The target was the bacterial co-chaperonin GroES.

Target sequence: MKVVPLGDKLVVKRLESAERTAGGILLPDAARDKPQQGRVLSVGDGRLLPDGTRAALEFNEGDRVVFSNYSGAEVTIDDEKLLILNSDDVLAIVR

Starting nanobody, numbered sequentially along the chain: EVQLVESGGGVVQPGGSLRLSCVASRITIRNIIMAWYRQTPGNQRDWLATIEEKDSTAYADSVKGRFTVSRDNAKNTVYLQMNSLRPEDTALYYCRDDDGDYWGQGTLVTVSS

Folding the sequences together gives this model.
């Protein structure tokens, strides 16, 4: 089964955090709002504009992205946990 | 200097299988994210698969169900099992340390009758 994101949405698989094993020390305040990372699995067609065209998204399948911890809607499809994000929730692409 | 060396490429018929290997030197793959990409002439490298330190995997839609990434930490080696190969899978295949942005030289896979 495939999840097809609509409009300006992305389907992302959350990375099960290298941050817990990387030895980095989170600042005390940052521990409560720690950003998450994920792998882009699918990219929506873009937001539909008033002239009938679509504003293409800047992401590609396979991109590694950073997003805020409280973003998106989690779904489980075929025992795989996926995250549906708005493109606006993405803070950065890791290259 | 970190080195990634891919091997296992070759010529196969459509429907065939190959297993690619990527041996890493001067880096331990146990705790990093490793990935496979491929490139056809005139195009950019396409992401295929990723494996995390806990062996959590992700696949590009074009290869899901046909390709399997795995690793053997004792041999410091990442594998790509490729089944049900098609002519469009013909490409140069690269192993990548996704965390450190290191690439191998690539191994050529040709799928033709």
């Amino acid at each position: 089964m495939k999840v097809v994101p609509l409009g300006d949405k992305l389907v992302v698989k959350r990375l099960e955090s290298a941050e817990r094993t990387a030895g980095g020390i989170l600042l005390p305040d940052a521990a409560r709002d720690k950003p998450q990372q994920g792998r882009v699995l699918s990219v929506g067609d873009g937001r539909l504009l008033p002239d009938g065209t679509r504003a293409a998204l800047e992401f590609n399948e396979g991109d590694r992205v950073v997003f805020s911890n409280y973003s998106g809607a989690e779904v489980t499809i075929d025992d795989e946990k996926l995250l549906i994000l708005n493109s606006d929730d993405v803070l950065a692409i890791v290259r | 200097e970190v080195q990634l060396v891919e091997s296992g490429g070759g010529v196969v018929q459509p429907g065939g299988s190959l297993r690619l290997s990527c041996v890493a030197s001067r880096i331990t793959i146990r705790n990093i994210i490793m990935a496979w990409y491929r490139q056809t002439p005139g195009n950019q490298r396409d992401w295929l698969a990723t494996i995390e330190e806990k062996d959590s995997t992700a696949y590009a839609d074009s290869v899901k169900g046909r390709f399997t990434v795995s690793r053997d930490n004792a041999k410091n080696t990442v594998y790509l099992q490729m089944n049900s190969l098609r002519p469009e899978d013909t490409a140069l295949y690269y192993c990548r340390d996704d965390d450190g942005d290191y690439w191998g030289q690539g191994t050529l896979v040709t799928v033709s009758s």

All structures and binding outcomes here were predicted by computation, and none was measured in an experiment.

The first variant, K54R in CDR2, ranked about level with the starting design, which remained the reference. The binder's Lys54 had sat near the target's Arg20, one positive charge facing another. Arginine kept both the charge and the proximity, so any repulsion was probably unrelieved.

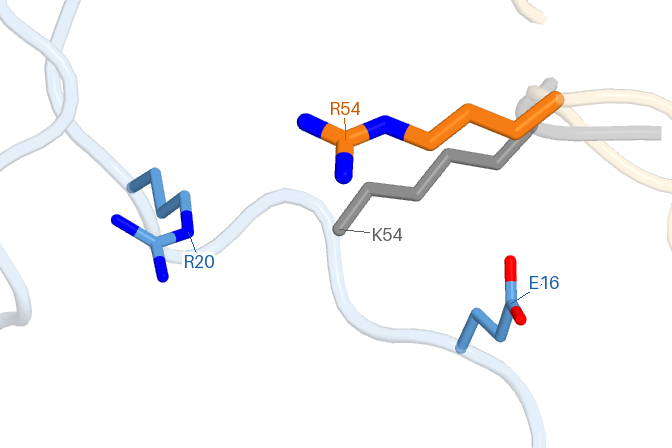
K54R near target Glu16 and Arg20, with the old side chain in gray, the new one in orange and target residues in blue. These views use one predicted model apiece and draw its polar contacts as dashes; the discussion ignores those that don't recur across predictions.

With I33Y in CDR1, the modelled interface deteriorated. Ile33 had packed against the target's Leu15, and the larger tyrosine reached Arg64 as well. Binder Lys54 gained a salt bridge to target Glu16, but Glu52 lost its hydrogen bond to that residue's backbone, and Asp98 lost its salt bridge to Arg64. The ring may have disturbed these neighbouring polar contacts.

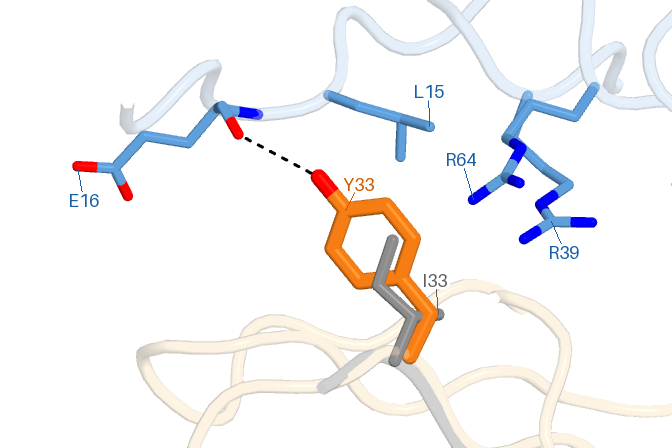
I33Y with target Leu15, Glu16, Arg39 and Arg64.

E53P in CDR2 together with D99T in CDR3 ranked worse. Position 53 only brushed the target with either side chain. Asp99 had formed a salt bridge with target Arg64, whereas the neutral threonine lay against Arg20. Binder Asp98 also let go of Arg64, and Ile33 came away from target Leu15. Losing both ionic links to Arg64 was a plausible cost, though the two mutations could not be separated.

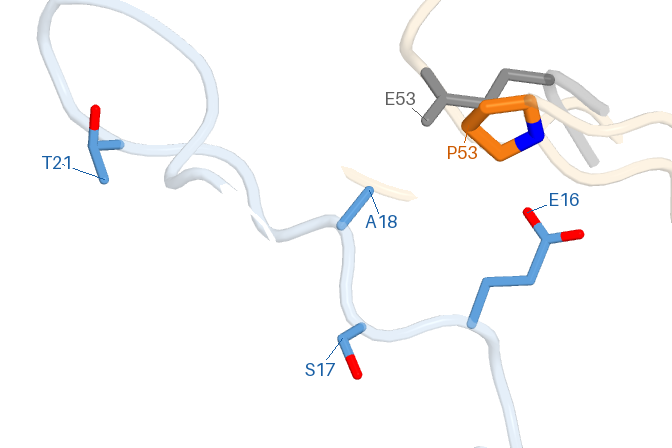
E53P beside target Glu16, Ser17, Ala18 and Thr21.

D98E in CDR3 was inferior by the score. Asp98 had paired with both Arg39 and Arg64 of the target, but glutamate, one methylene longer, held only Arg39. Binder Ile33 shifted from target Leu15 to Arg64, and Glu52 lost its bond to the Glu16 backbone. Preserving the charge did not preserve the surrounding geometry.

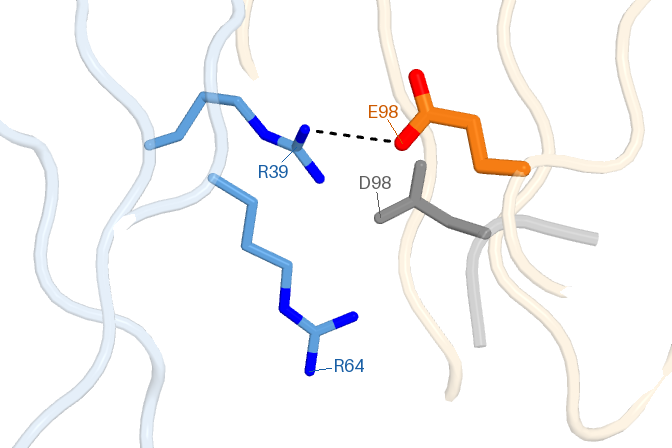
D98E with target Arg39 and Arg64.

The CDR2 pair K54N and S56Y ranked far worse. Lys54 had faced the like charge of target Arg20, and Ser56 had only grazed Lys13. The variant could not be placed reliably on the target, so there were no new contacts to interpret and neither mutation could be singled out.

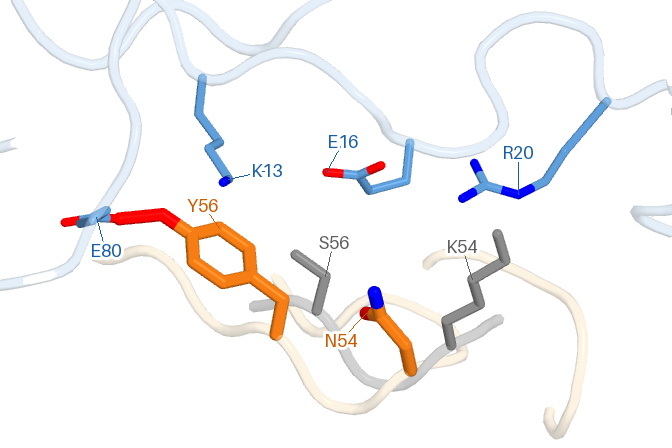
K54N and S56Y among target Lys13, Glu16, Arg20 and Glu80.

Combining D98E with D99S left the ranking essentially unchanged, and the reference was kept. This time Glu98 bridged both target Arg39 and Arg64, while Ser99 gave up the aspartate's salt bridge and made no lasting contact. Binder Glu52 gained a salt bridge to Arg39 but lost its bond to the Glu16 backbone, and Ile33 left Leu15. Since D98E alone had done worse, a smaller, uncharged neighbour may have helped glutamate reach both arginines.

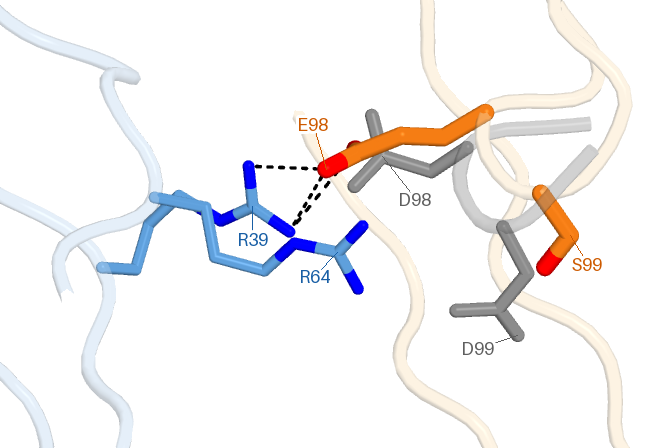
D98E and D99S with target Arg39 and Arg64.

The modelled interface deteriorated sharply with E53F and D98W, in CDR2 and CDR3. Glu53 had made only slight contact with target Ser17 and Ala18, but Asp98 had engaged Arg39 and Arg64. No dependable binding arrangement emerged. Replacing that carboxylate with a bulky, neutral indole was a likely cause, although the phenylalanine could have contributed.

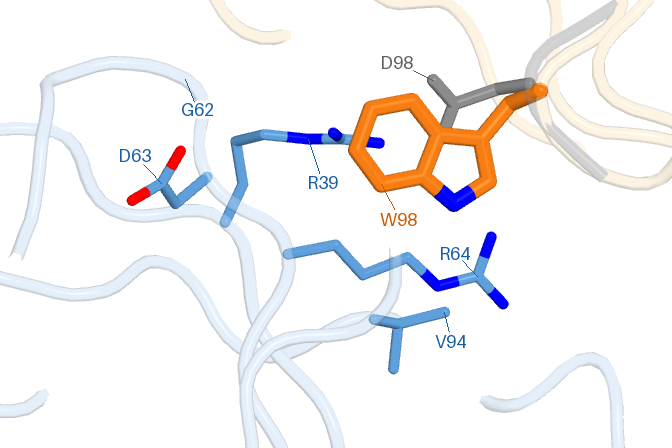
D98W laid onto the earlier design's pose, with target Arg39, Gly62, Asp63, Arg64 and Val94.

I33L with T57M, in CDR1 and CDR2, ranked worse. Leu33 kept the packing on target Leu15 and also touched Arg64, while binder Asp98 lost its salt bridge to that arginine. Thr57 had made a backbone hydrogen bond to target Lys13, but methionine merely skimmed Lys13 and Glu80. A new hydrogen bond from binder Thr50 to Arg39 apparently did not cover these losses.

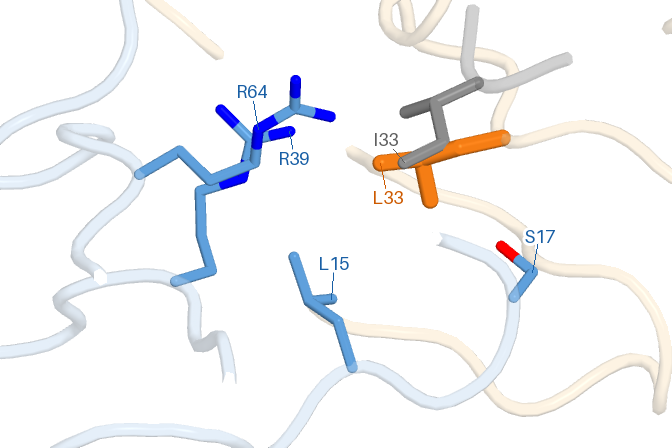
I33L with target Leu15, Ser17, Arg39 and Arg64.

R96T in CDR3 was inferior to the reference by the score. Arg96 had made only marginal contact with the target's Arg95, yet with threonine the model found no convincing placement for the nanobody. The contacts did not explain this result.

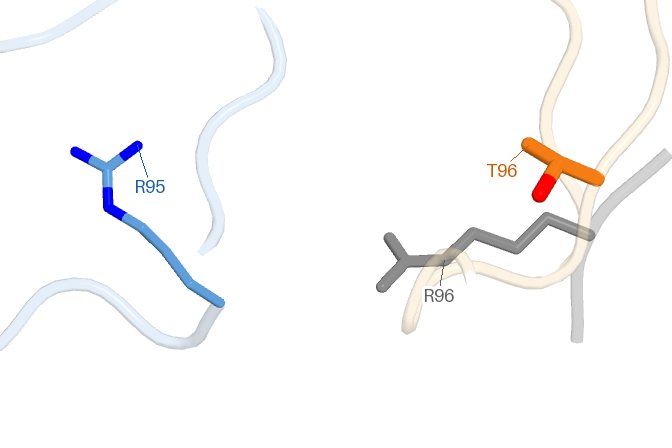
R96T near target Arg95.

K54R paired with A58F in CDR2 ranked far worse. Ala58 had sat at the edge of contact with target Lys13 and Leu41, and the variant's position on the target was too uncertain to read. Because K54R alone had been neutral, suspicion fell on the phenylalanine, which may have been too large for the space.

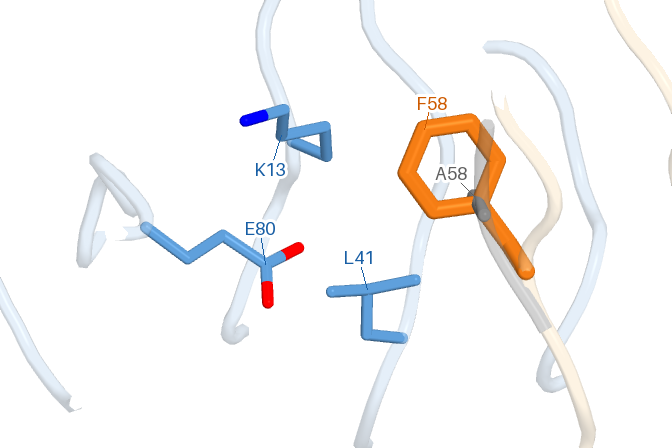
A58F with target Lys13, Leu41 and Glu80.

With E53P and K54R together, the modelled interface improved, and this variant became the reference. Pro53 made no persistent contact where glutamate had brushed target Ser17 and Ala18. Arg54 now hydrogen-bonded to the Ser17 backbone, whereas lysine had faced the positive Arg20. Arginine alone had not done this, so proline, which restricts the backbone, may have shaped the loop to aim it. E53P was never tried alone, leaving its own contribution uncertain.

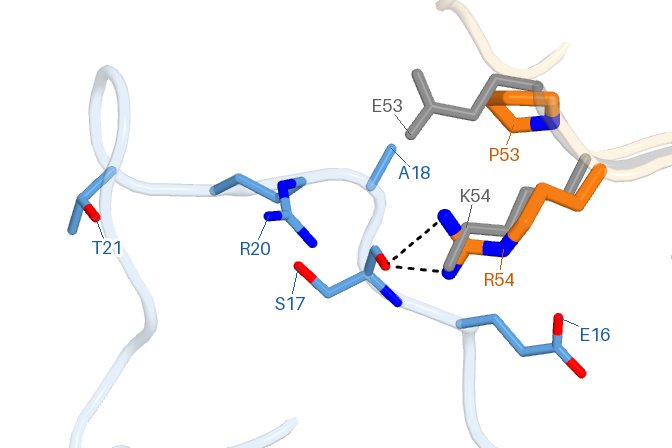
E53P and K54R with target Glu16, Ser17, Ala18, Arg20 and Thr21.

On this new background, S56Y ranked far worse. In the reference, Ser56 hydrogen-bonded to target Lys13, and tyrosine traded that bond for packing against Glu16. A small hydroxyl side chain seemed to suit this charged surface better than a ring, consistent with the earlier variant containing S56Y.

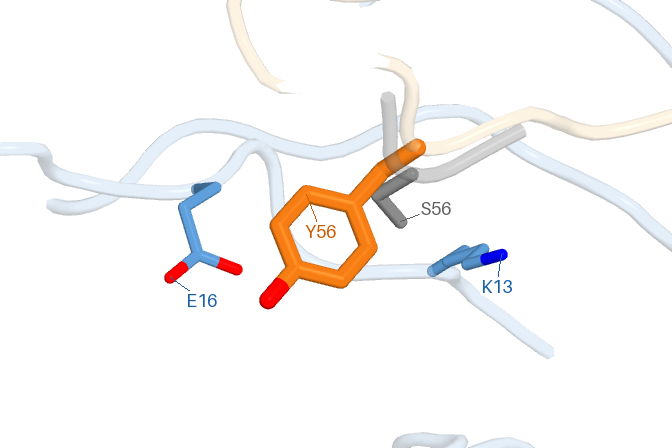
S56Y with target Lys13 and Glu16.

I33L on its own was markedly inferior by the score. Leucine still packed on target Leu15, and binder Thr50 again gained a hydrogen bond to Arg39, but Asp98 again lost Arg64. Leucine differs from isoleucine only in where it branches. Every replacement at position 33 had coincided with loss of that salt bridge, suggesting that isoleucine's shape helped accommodate it.

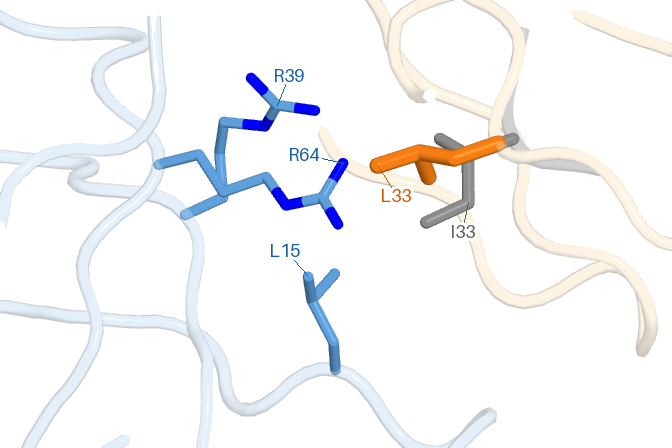
I33L with target Leu15, Arg39 and Arg64.

The modelled interface deteriorated with T57K and D99S. Lys57 retained the backbone hydrogen bond to target Lys13, while Ser99 kept only a faint contact with Arg64 in place of a salt bridge. The lost ion pair or the added positive charge near Lys13 might have been responsible. D99S had been tolerated alongside D98E, so it could not simply be blamed.

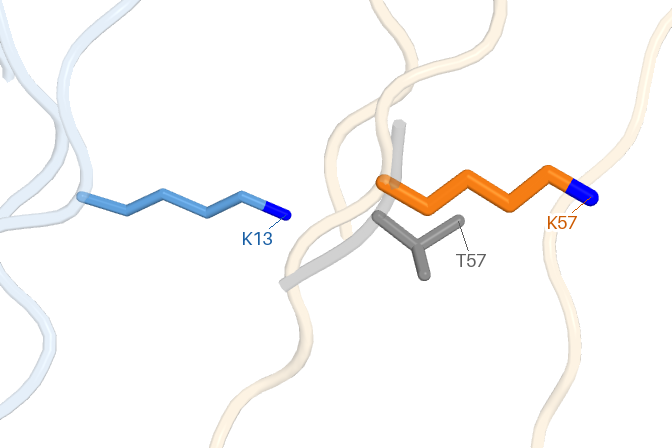
T57K beside target Lys13.

T50N in CDR2 ranked better and was carried forward as the reference. Thr50 had scarcely reached target Arg39, whereas asparagine formed a hydrogen bond with it. The amide extends farther than threonine's hydroxyl, and its oxygen is a good acceptor for arginine. Unlike in the I33L variants, this bond came without costing binder Asp98 its link to Arg64. The salt bridge from framework Lys64 to target Glu80 disappeared, which suggested that it was dispensable.

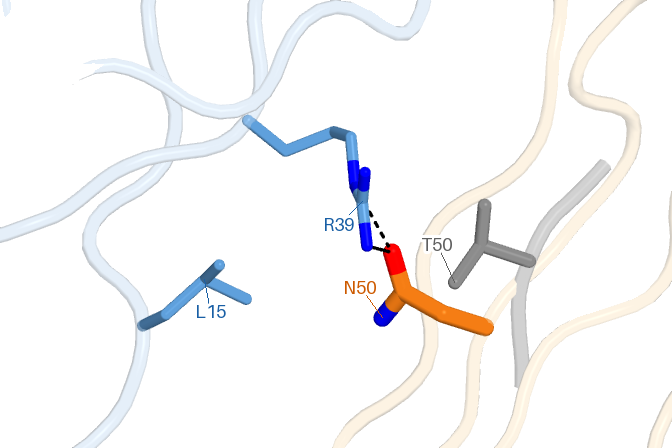
T50N with target Leu15 and Arg39.

E52L in CDR2 ranked far worse. Glu52 had packed on target Leu15 and hydrogen-bonded to the backbone of Glu16, despite lying near that residue's negative charge. With leucine, no trustworthy complex was predicted. Its side chain could offer packing but no hydrogen bond, so the polar contact may have been worth more than relief from the repulsion.

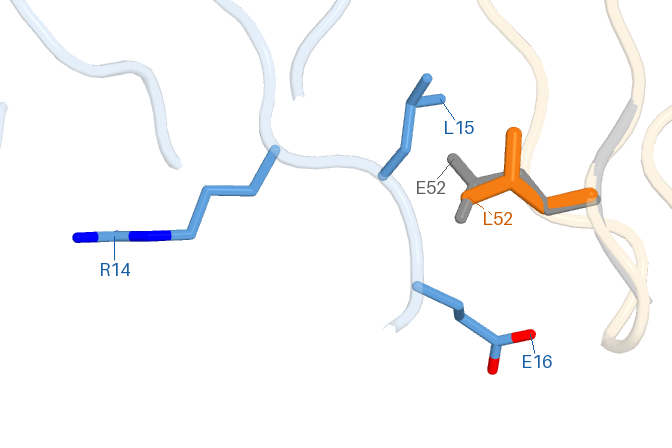
E52L laid onto the earlier design's pose, with target Arg14, Leu15 and Glu16.

The best design overall carried T50N, E53P and K54R. It ranked far better than the start, and its predicted interface was moderately confident.

Final sequence: EVQLVESGGGVVQPGGSLRLSCVASRITIRNIIMAWYRQTPGNQRDWLANIEPRDSTAYADSVKGRFTVSRDNAKNTVYLQMNSLRPEDTALYYCRDDDGDYWGQGTLVTVSS

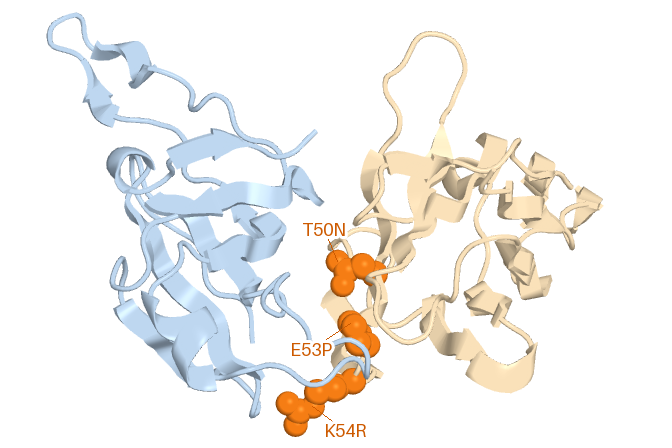
The final complex, with the target in pale blue, the binder in pale orange and the side chains that differ from the start as orange spheres.

The predictions favored a binder that met the target's Arg39 and Arg64 with acidic and polar side chains. Asp98 bridged both arginines, Asp99 reinforced the link to Arg64, and Asn50 hydrogen-bonded to Arg39. Target Leu15 was best served by the branched, hydrophobic Ile33 together with Glu52, which also bonded to the Glu16 backbone. Pro53 and Arg54 were favored as a pair, and both packed against target Glu16 in the final model. Target Lys13 took hydrogen bonds from the small, polar Ser56 and the backbone of Thr57. In the framework, Trp47 lay against target Arg39, Leu41, Glu61 and Gly62, and Asp61 formed a salt bridge with Lys2, though neither position was varied.

The predictions disfavored leucine or tyrosine at binder position 33, leucine at 52, tyrosine at 56 and threonine at 96. Every variant that introduced an aromatic ring ranked worse, some with a second mutation present. So did every variant seen to lose the salt bridge from binder position 98 to target Arg64, making that the contact most consistently worth protecting.